Designing a nanobody against a Bacillaceae nucleoside 2-deoxyribosyltransferase

A glutamate projects from a helix of this nucleoside 2-deoxyribosyltransferase, placing a negative charge beside a patch of nonpolar side chains and a neighbouring strand. Together they form the site for our binder, a nanobody.

Target sequence: MHTYDWTLNNRATSLQALEKIGQEELAAVKNSDFIIVILPAGKGSHIELGIAIGLGKKIFLYSPNKEVNNLEATSTFYHLPEVNKCYGEVEDLIETVIALTI

Starting nanobody: QVQLQESGGGLVQSGGSLRLSCAASRNISYFAAIGWYRQAPGNQRELVASIHRDGRTIYVDSVKGRFTISRDIAENTVYLQMNSLNPEDTAVYYCKGLDNENNQATFYWGKGTQVTVSS

Computed backbone of the complex, before any changes:
């Protein structure tokens, strides 16, 4: 990410750069065989989760803090059949992805 | 409750062979993947080999060509044939099974079997 001194021209250039980055991120989701979402996650990751669900992608949701089980923190979308919930260590996540995608 | 029981560990000289067995209390096809991990003192536990429900196998690079994972579904047993052993293979070897029933990953571990390779 570049740090710029924002002017009207720089803002327009940065706005155009954001659109291109967004288009590239969307294409990456479309071209992926699977998507991994690591909780807790920000807005972008949740939008990507929604896009992946809509495209029928295989999804791995890593919840080491078990947020998916907390009714105040969970999302209904986490519990769709397309979403494979993973807990434990990162190594456990990697093994699950390998077993279910290849 | 699913149980995994390892056997076949022991002391062997460098260049020797061992075959490890992991007997499962349920049909081995129950697991999406089942395989072997090892842990040497002071190290993190690492994957050695695994076999998937569809028969596909995975090996860590350090054991390729020397170790072979296999299964006997009728016996509910997974094997690790370990050839050309060297002292770096010394570790406790654990059987590990992955169950993904209801889209939720659950892992089962055996208690481990010691493999010691002397110089």
């Amino acid at each position: 990410m570049h740090t710029y001194d924002w002017t009207l021209n720089n803002r327009a250039t940065s706005l155009q750069a954001l659109e291109k980055i967004g288009q590239e991120e969307l294409a990456a989701v479309k071209n992926s065989d699977f998507i991994i979402v690591i909780l807790p996650a920000g807005k972008g990751s949740h939008i990507e989760l929604g896009i992946a669900i809509g495209l029928g992608k295989k999804i791995f949701l890593y919840s080491p803090n078990k947020e998916v089980n907390n009714l105040e923190a969970t999302s209904t979308f986490y519990h769709l059949p397309e979403v494979n919930k993973c807990y434990g260590e990162v190594e456990d996540l990697i093994e699950t992805v390998i077993a279910l995608t290849i | 409750q699913v149980q995994l029981q390892e056997s076949g560990g022991g002391l062997v000289q460098s260049g020797g062979s061992l075959r490890l067995s992991c007997a499962a209390s349920r049909n081995i096809s129950y697991f999406a993947a089942i395989g072997w991990y090892r842990q040497a003192p002071g190290n993190q536990r690492e994957l050695v080999a695994s076999i998937h429900r569809d028969g596909r196998t995975i090996y860590v690079d350090s054991v390729k060509g020397r170790f072979t994972i296999s299964r006997d579904i009728a016996e509910n047993t997974v094997y690790l044939q370990m050839n050309s052993l060297n002292p770096e293979d010394t570790a406790v070897y654990y059987c590990k099974g992955l169950d993904n029933e209801n889209n939720q990953a659950t892992f089962y571990w055996g208690k481990g079997t010691q493999v010691t390779v002397s110089s």

All structures and binding effects here are computed rather than measured, and they may be mistaken. Residues are numbered sequentially along each chain, not by an antibody scheme.

The glutamate is target Glu95, initially contacted by binder Tyr37, Lys96 and Phe107. Of the nanobody's binding loops, CDR1 lies near target Ala99 and Leu100, CDR2 meets target Ile98, Ala99 and Ile102, and CDR3 pairs with the strand at target Lys85.

1. We begin with A32P and Q104D. Binder Ala32 only grazes target Leu100, while Gln104 rests against target Tyr87. The pair outperforms the starting design in silico by a wide margin and is carried forward. Pro32 now sits against target Leu100, and Asp104 adds a hydrogen bond to target Tyr87. Proline may also stiffen CDR1, but either substitution could supply the gain.

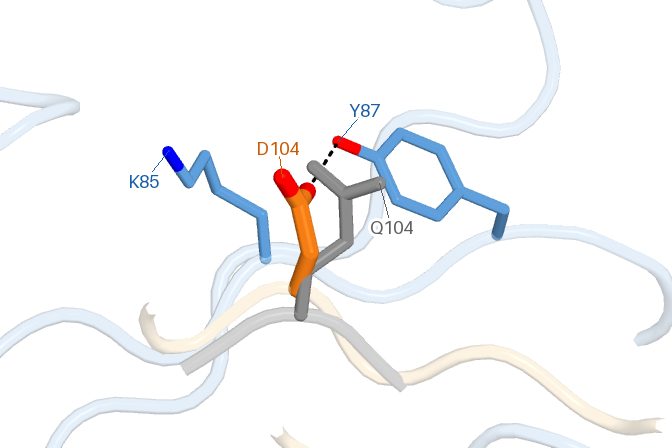
Q104D near target Lys85 and Tyr87, with the old side chain gray, the new one orange and target residues blue. Here and below, any dashes link polar atoms that lie close in one sampled model; the text counts only contacts that most of the models share.

2. H52I replaces a histidine lying against target Ile98, and N103F replaces an asparagine that hydrogen-bonds to the backbone of target Pro81 and Lys85. In silico, the variant greatly underperforms the best design so far. It has no reliable placement on the target, so new contacts cannot be read. One possibility is that a phenyl ring fits poorly against those polar backbone groups.

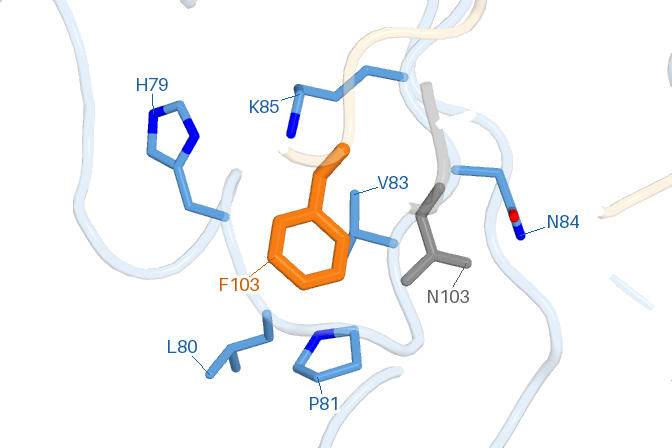
N103F beside target His79, Leu80, Pro81, Val83, Asn84 and Lys85.

3. P32N and R56K alter the binder residues touching target Leu100 and Ile102, respectively. This step underperforms heavily in silico. Asn32 still meets target Leu100, while Lys56 hardly reaches target Ile102. Losing proline's rigidity may be costly, though we cannot separate that from the second substitution.

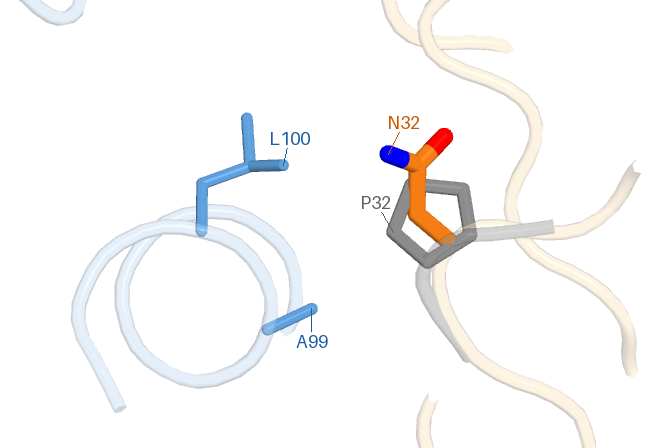
P32N beside target Ala99 and Leu100.

4. P32S changes the contact with target Leu100, and A105Y enlarges an alanine that nestles against target Cys86 and Thr96 while its backbone pairs with target Lys85. The result underperforms by a large margin in silico. The modelled complex is uncertain, but a tyrosine could plausibly crowd this close approach and disturb the strand pairing.

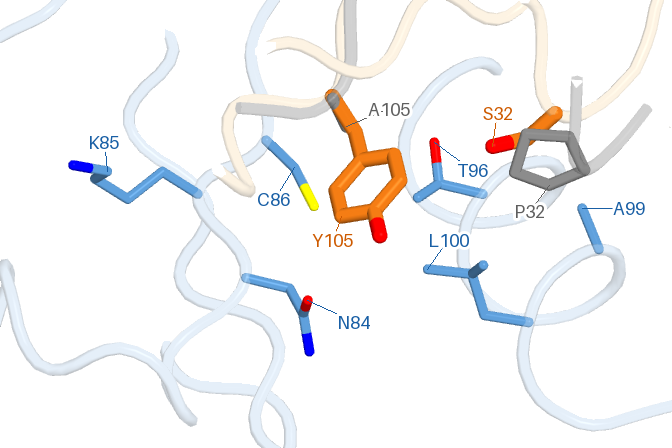
A105Y and P32S with target Asn84, Lys85, Cys86, Thr96, Ala99 and Leu100.

5. Next come R56L and K96N. Binder Arg56 leans on target Ile102, and Lys96 forms salt bridges with target Asp92 and Glu95. Together the substitutions underperform severely in silico. Leu56 preserves the contact with target Ile102, whereas Asn96 finds no lasting partner. The likely cost is the removal of a positive charge facing two carboxylates.

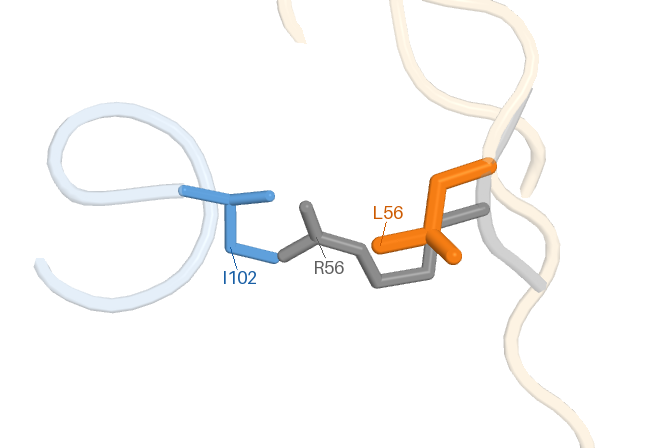
R56L beside target Ile102.

6. P32L and A33M enlarge two CDR1 residues, one resting on target Leu100 and the other just brushing target Ala99. In silico, this variant strongly underperforms. Leu32 touches both of those target residues, and Met33 only skims target Glu95 and Ala99. Binder His52 leaves target Ile98 and hydrogen-bonds to the backbone of target Ala99. Added bulk or the missing proline may shift how the loops sit.

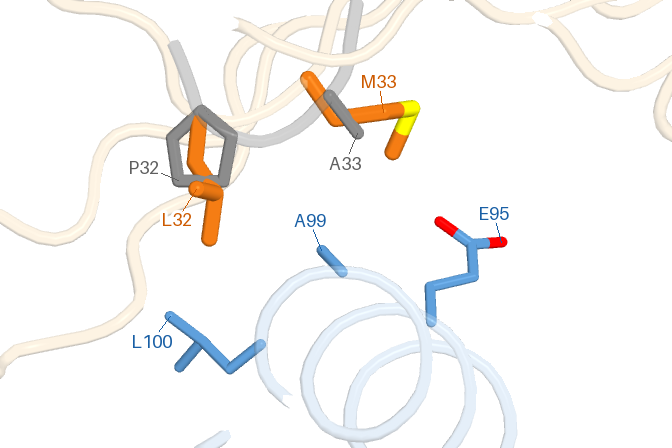
P32L and A33M near target Glu95, Ala99 and Leu100.

7. In L98K and N103G, the outgoing leucine lies against target Thr96, and the outgoing asparagine bonds to the backbone of target Pro81 and Lys85. The pair greatly underperforms in silico, and no dependable arrangement emerges. Lysine may bury a charge where leucine was comfortable, and glycine may loosen the paired part of CDR3.

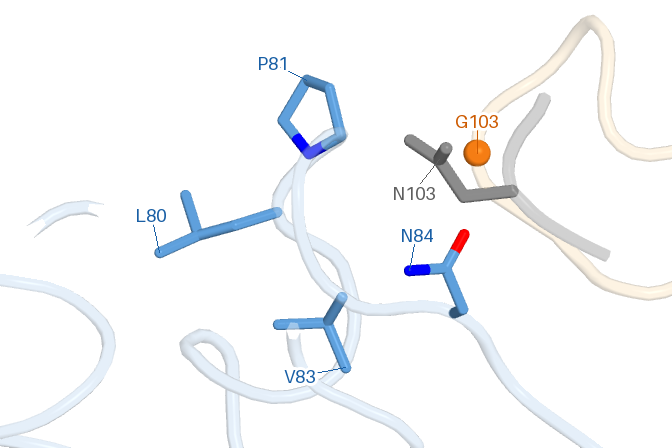
N103G near target Leu80, Pro81, Val83 and Asn84.

8. N100D and F107K introduce two charges. Binder Asn100 hydrogen-bonds to target Asn84, and Phe107 lies across target Asp92 and Glu95. This step underperforms by a wide margin in silico, leaving the binding geometry unresolved. Lysine looks attractive near acidic residues, but losing the ring's flat surface or the asparagine's hydrogen-bond donor may matter more.

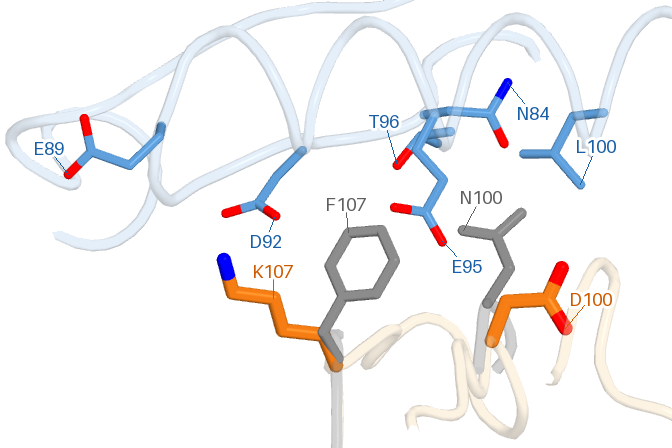
F107K and N100D, overlaid on the earlier design's pose, with target Asn84, Glu89, Asp92, Glu95, Thr96 and Leu100.

9. This step combines P32G, R56F, L98V and N102Y. The first three positions touch target Leu100, Ile102 and Thr96, respectively, and the fourth scarcely meets target Lys85. The combination underperforms heavily in silico. With four substitutions and no trustworthy model of the complex, the cause stays open.

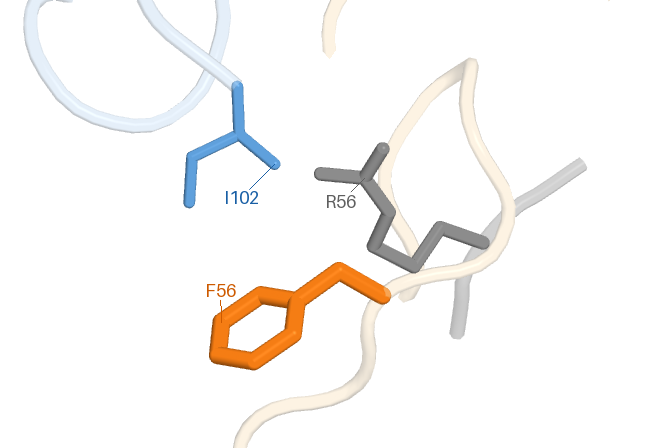
R56F beside target Ile102.

10. N102T and N103S replace adjacent asparagines, the first grazing target Lys85 and the second bonded to the backbone of target Pro81 and Lys85. In silico, the variant strongly underperforms. Ser103 keeps both bonds and rests on target Pro81, Thr102 has no stable contact, and binder Ala105 loses touch with target Cys86. CDR3 may have shifted, but these small changes do not readily explain so large a loss.

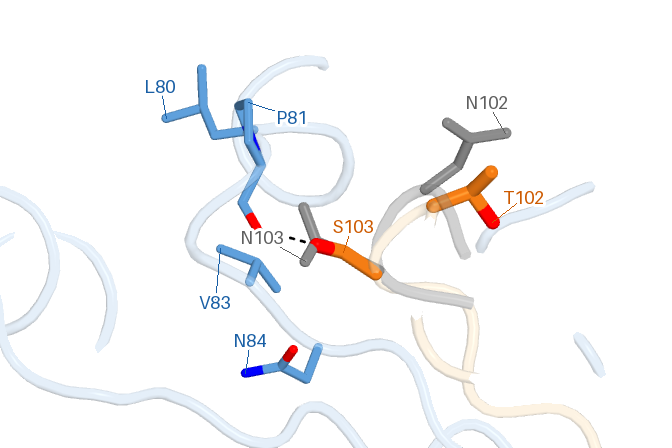
N103S and N102T near target Leu80, Pro81, Val83 and Asn84.

11. Now consider A33S and H52Y. Binder Ala33 brushes target Ala99, and His52 rests on target Ile98. The pair outperforms the best design so far in silico, and both substitutions are kept. Ser33 and Tyr52 each hydrogen-bond to target Glu95, and the tyrosine spreads across target Glu95, Ile98 and Ala99. Binder Tyr37 loses its hydrogen bond to that glutamate, and Lys96 its salt bridge to it. New hydroxyl donors and broader coverage of the helix apparently outweigh these losses.

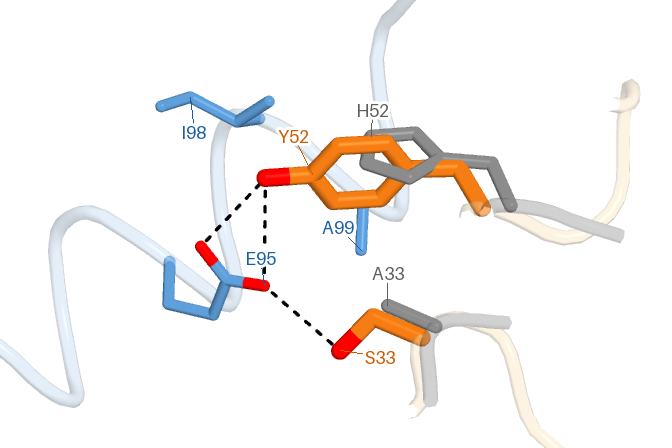
H52Y and A33S with target Glu95, Ile98 and Ala99.

12. N103D alters the residue bonded to the backbone of target Pro81 and Lys85, while D104E lengthens the one bonded to target Tyr87. The result underperforms in silico. Glu104 retains its contacts. Asp103 still pairs with target Lys85 and touches target Pro81, but no longer hydrogen-bonds to the proline. This may be the cost, since a charged aspartate side chain cannot donate to a backbone carbonyl.

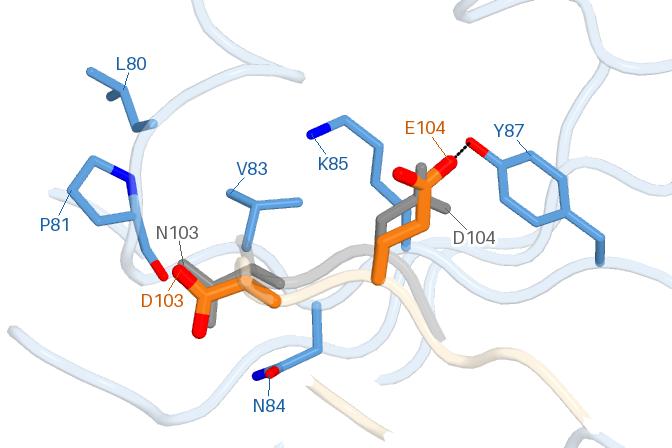
N103D and D104E near target Leu80, Pro81, Val83, Asn84, Lys85 and Tyr87.

13. S33R, S50I, R56N and D104T arrive together. Binder Ser33 bonds to target Glu95, which Ser50 just reaches; Arg56 touches target Ile102, and Asp104 bonds to target Tyr87. In silico, the set underperforms. Arg33 and Lys96 both form salt bridges with target Glu95, but binder Tyr52 loses that partner and Leu98 leaves target Thr96. Ile50 and Asn56 make no lasting contacts, and Thr104 touches target Tyr87 without bonding. The new salt bridges seem not to repay the losses.

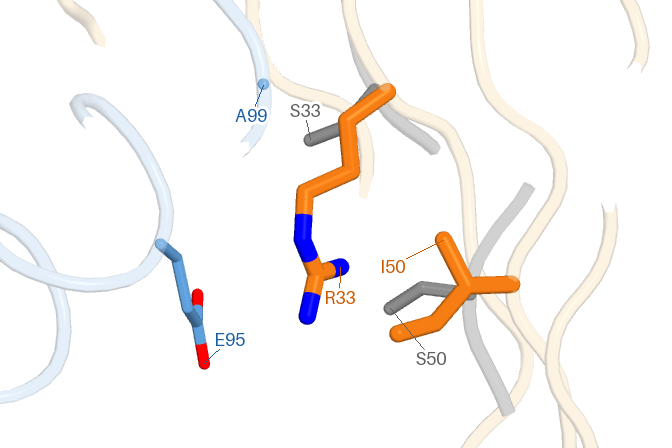
S33R and S50I near target Glu95 and Ala99.

14. The substitutions here are Y30D, D54P, I58R and F107H. Binder Tyr30 and Ile58 have no stable target contacts, Asp54 grazes target Ile102, and Phe107 covers target Asp92 and Glu95. This variant outperforms in silico and becomes the best design so far. His107 keeps the ring's contacts and adds hydrogen bonds to target Thr96 and the backbone of target Asp92. Arg58 touches target Ile98 and forms a salt bridge with target Glu95, to which binder Ser50 now bonds too. Pro54 meets target Ile102, Asp30 stays unengaged, and Asn100 leaves target Leu100. A better polar match to the helix is plausible, but no single substitution can take the credit.

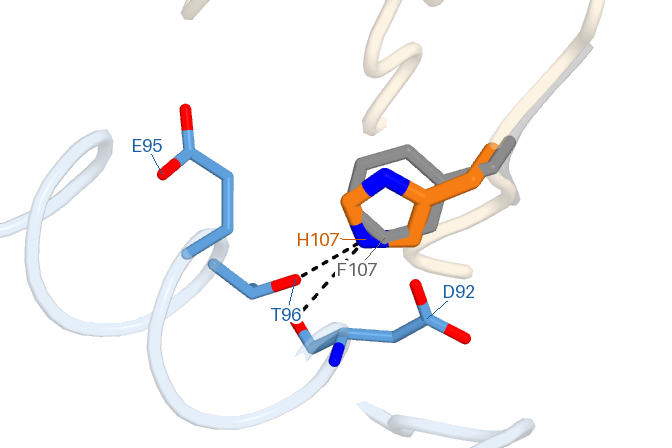
F107H with target Asp92, Glu95 and Thr96.

15. In D104E and A105S, the old aspartate bonds to target Tyr87, and the old alanine pairs with target Lys85 while touching target Cys86 and Thr96. The step underperforms in silico. The hydrogen bonds survive and binder Asn100 regains target Leu100, but Ser105 loses target Cys86. A hydroxyl may suit this snug spot poorly, although the more flexible Glu104, shared with step 12, could also be responsible.

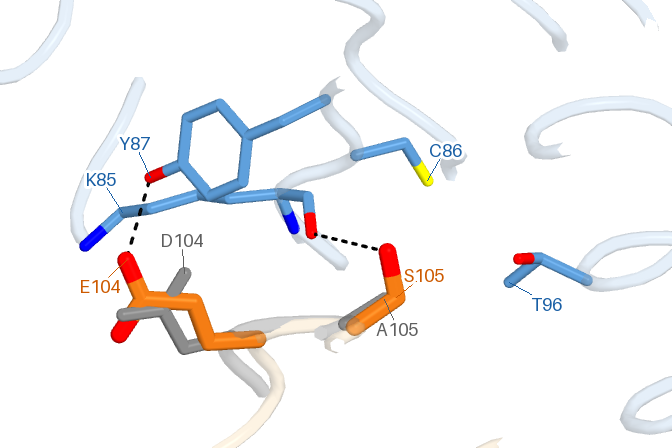
A105S and D104E near target Lys85, Cys86, Tyr87 and Thr96.

16. We turn to P54N, R56I, R58L and H107F. Binder Pro54 and Arg56 touch target Ile102, Arg58 engages target Glu95 and Ile98, and His107 bonds to target Asp92 and Thr96. In silico, the variant roughly matches the best design so far and is not adopted. Asn54 bonds to the backbone of target Ile102, and Ile56 and Phe107 preserve packing, but the polar bonds from binder positions 50, 58 and 107 disappear. Either the new bond compensates, or those bonds contribute less than they appear to.

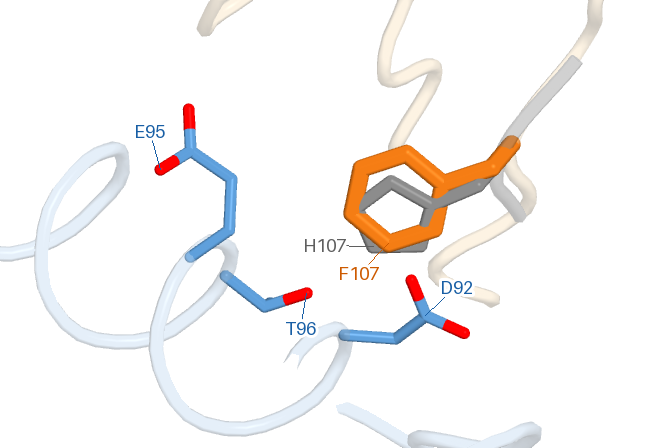
H107F with target Asp92, Glu95 and Thr96.

17. F31L changes a residue with no lasting target contact, and R56A shortens one resting on target Ile102. Performance in silico is about level, so the best design so far stands. Leu31 remains unengaged, Ala56 still reaches target Ile102, and binder Asn100 regains target Leu100. Arginine's length and charge therefore seem dispensable at position 56.

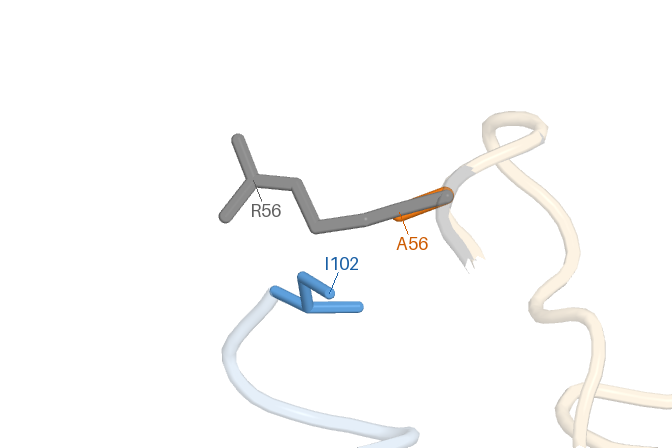
R56A beside target Ile102.

The overall best design comes from step 14 and greatly outperforms the start in silico, with a confidently predicted interface. It carries Y30D, A32P, A33S, H52Y, D54P, I58R, Q104D and F107H.

Final nanobody: QVQLQESGGGLVQSGGSLRLSCAASRNISDFPSIGWYRQAPGNQRELVASIYRPGRTRYVDSVKGRFTISRDIAENTVYLQMNSLNPEDTAVYYCKGLDNENNDATHYWGKGTQVTVSS

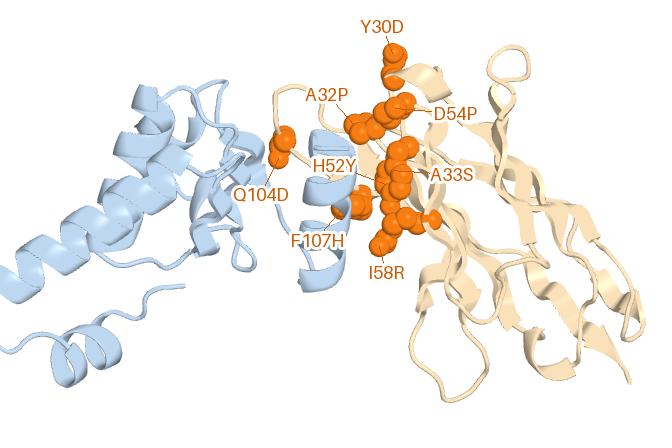
The whole final complex, with the target pale blue, the binder pale orange and side chains that differ from the start as orange spheres.

Along the target's helix, the predictions favor hydrogen-bond donors and positive charge facing the acidic residues: binder Ser33 and Tyr52 at target Glu95, and Lys96 at target Asp92. The surrounding surface is covered by the Tyr52 ring, by Pro32 on target Ala99 and Leu100, and by Leu98 on target Thr96. Binder position 107 appears to suit a ring, either histidine or phenylalanine, while positions 54, 56 and 58 allow some variety.

Along the strand, the predictions favor CDR3 backbone pairing with target Lys85, supported by binder Asn100 bonding to target Asn84, Asn103 donating to target Pro81, Asp104 bonding to target Tyr87, and a small Ala105 against target Cys86. They disfavor variants that replace binder Pro32, Lys96, Leu98 or Asn103, enlarge Ala105, or put a long side chain at position 33. Because every step changes several residues, each of these preferences remains an inference.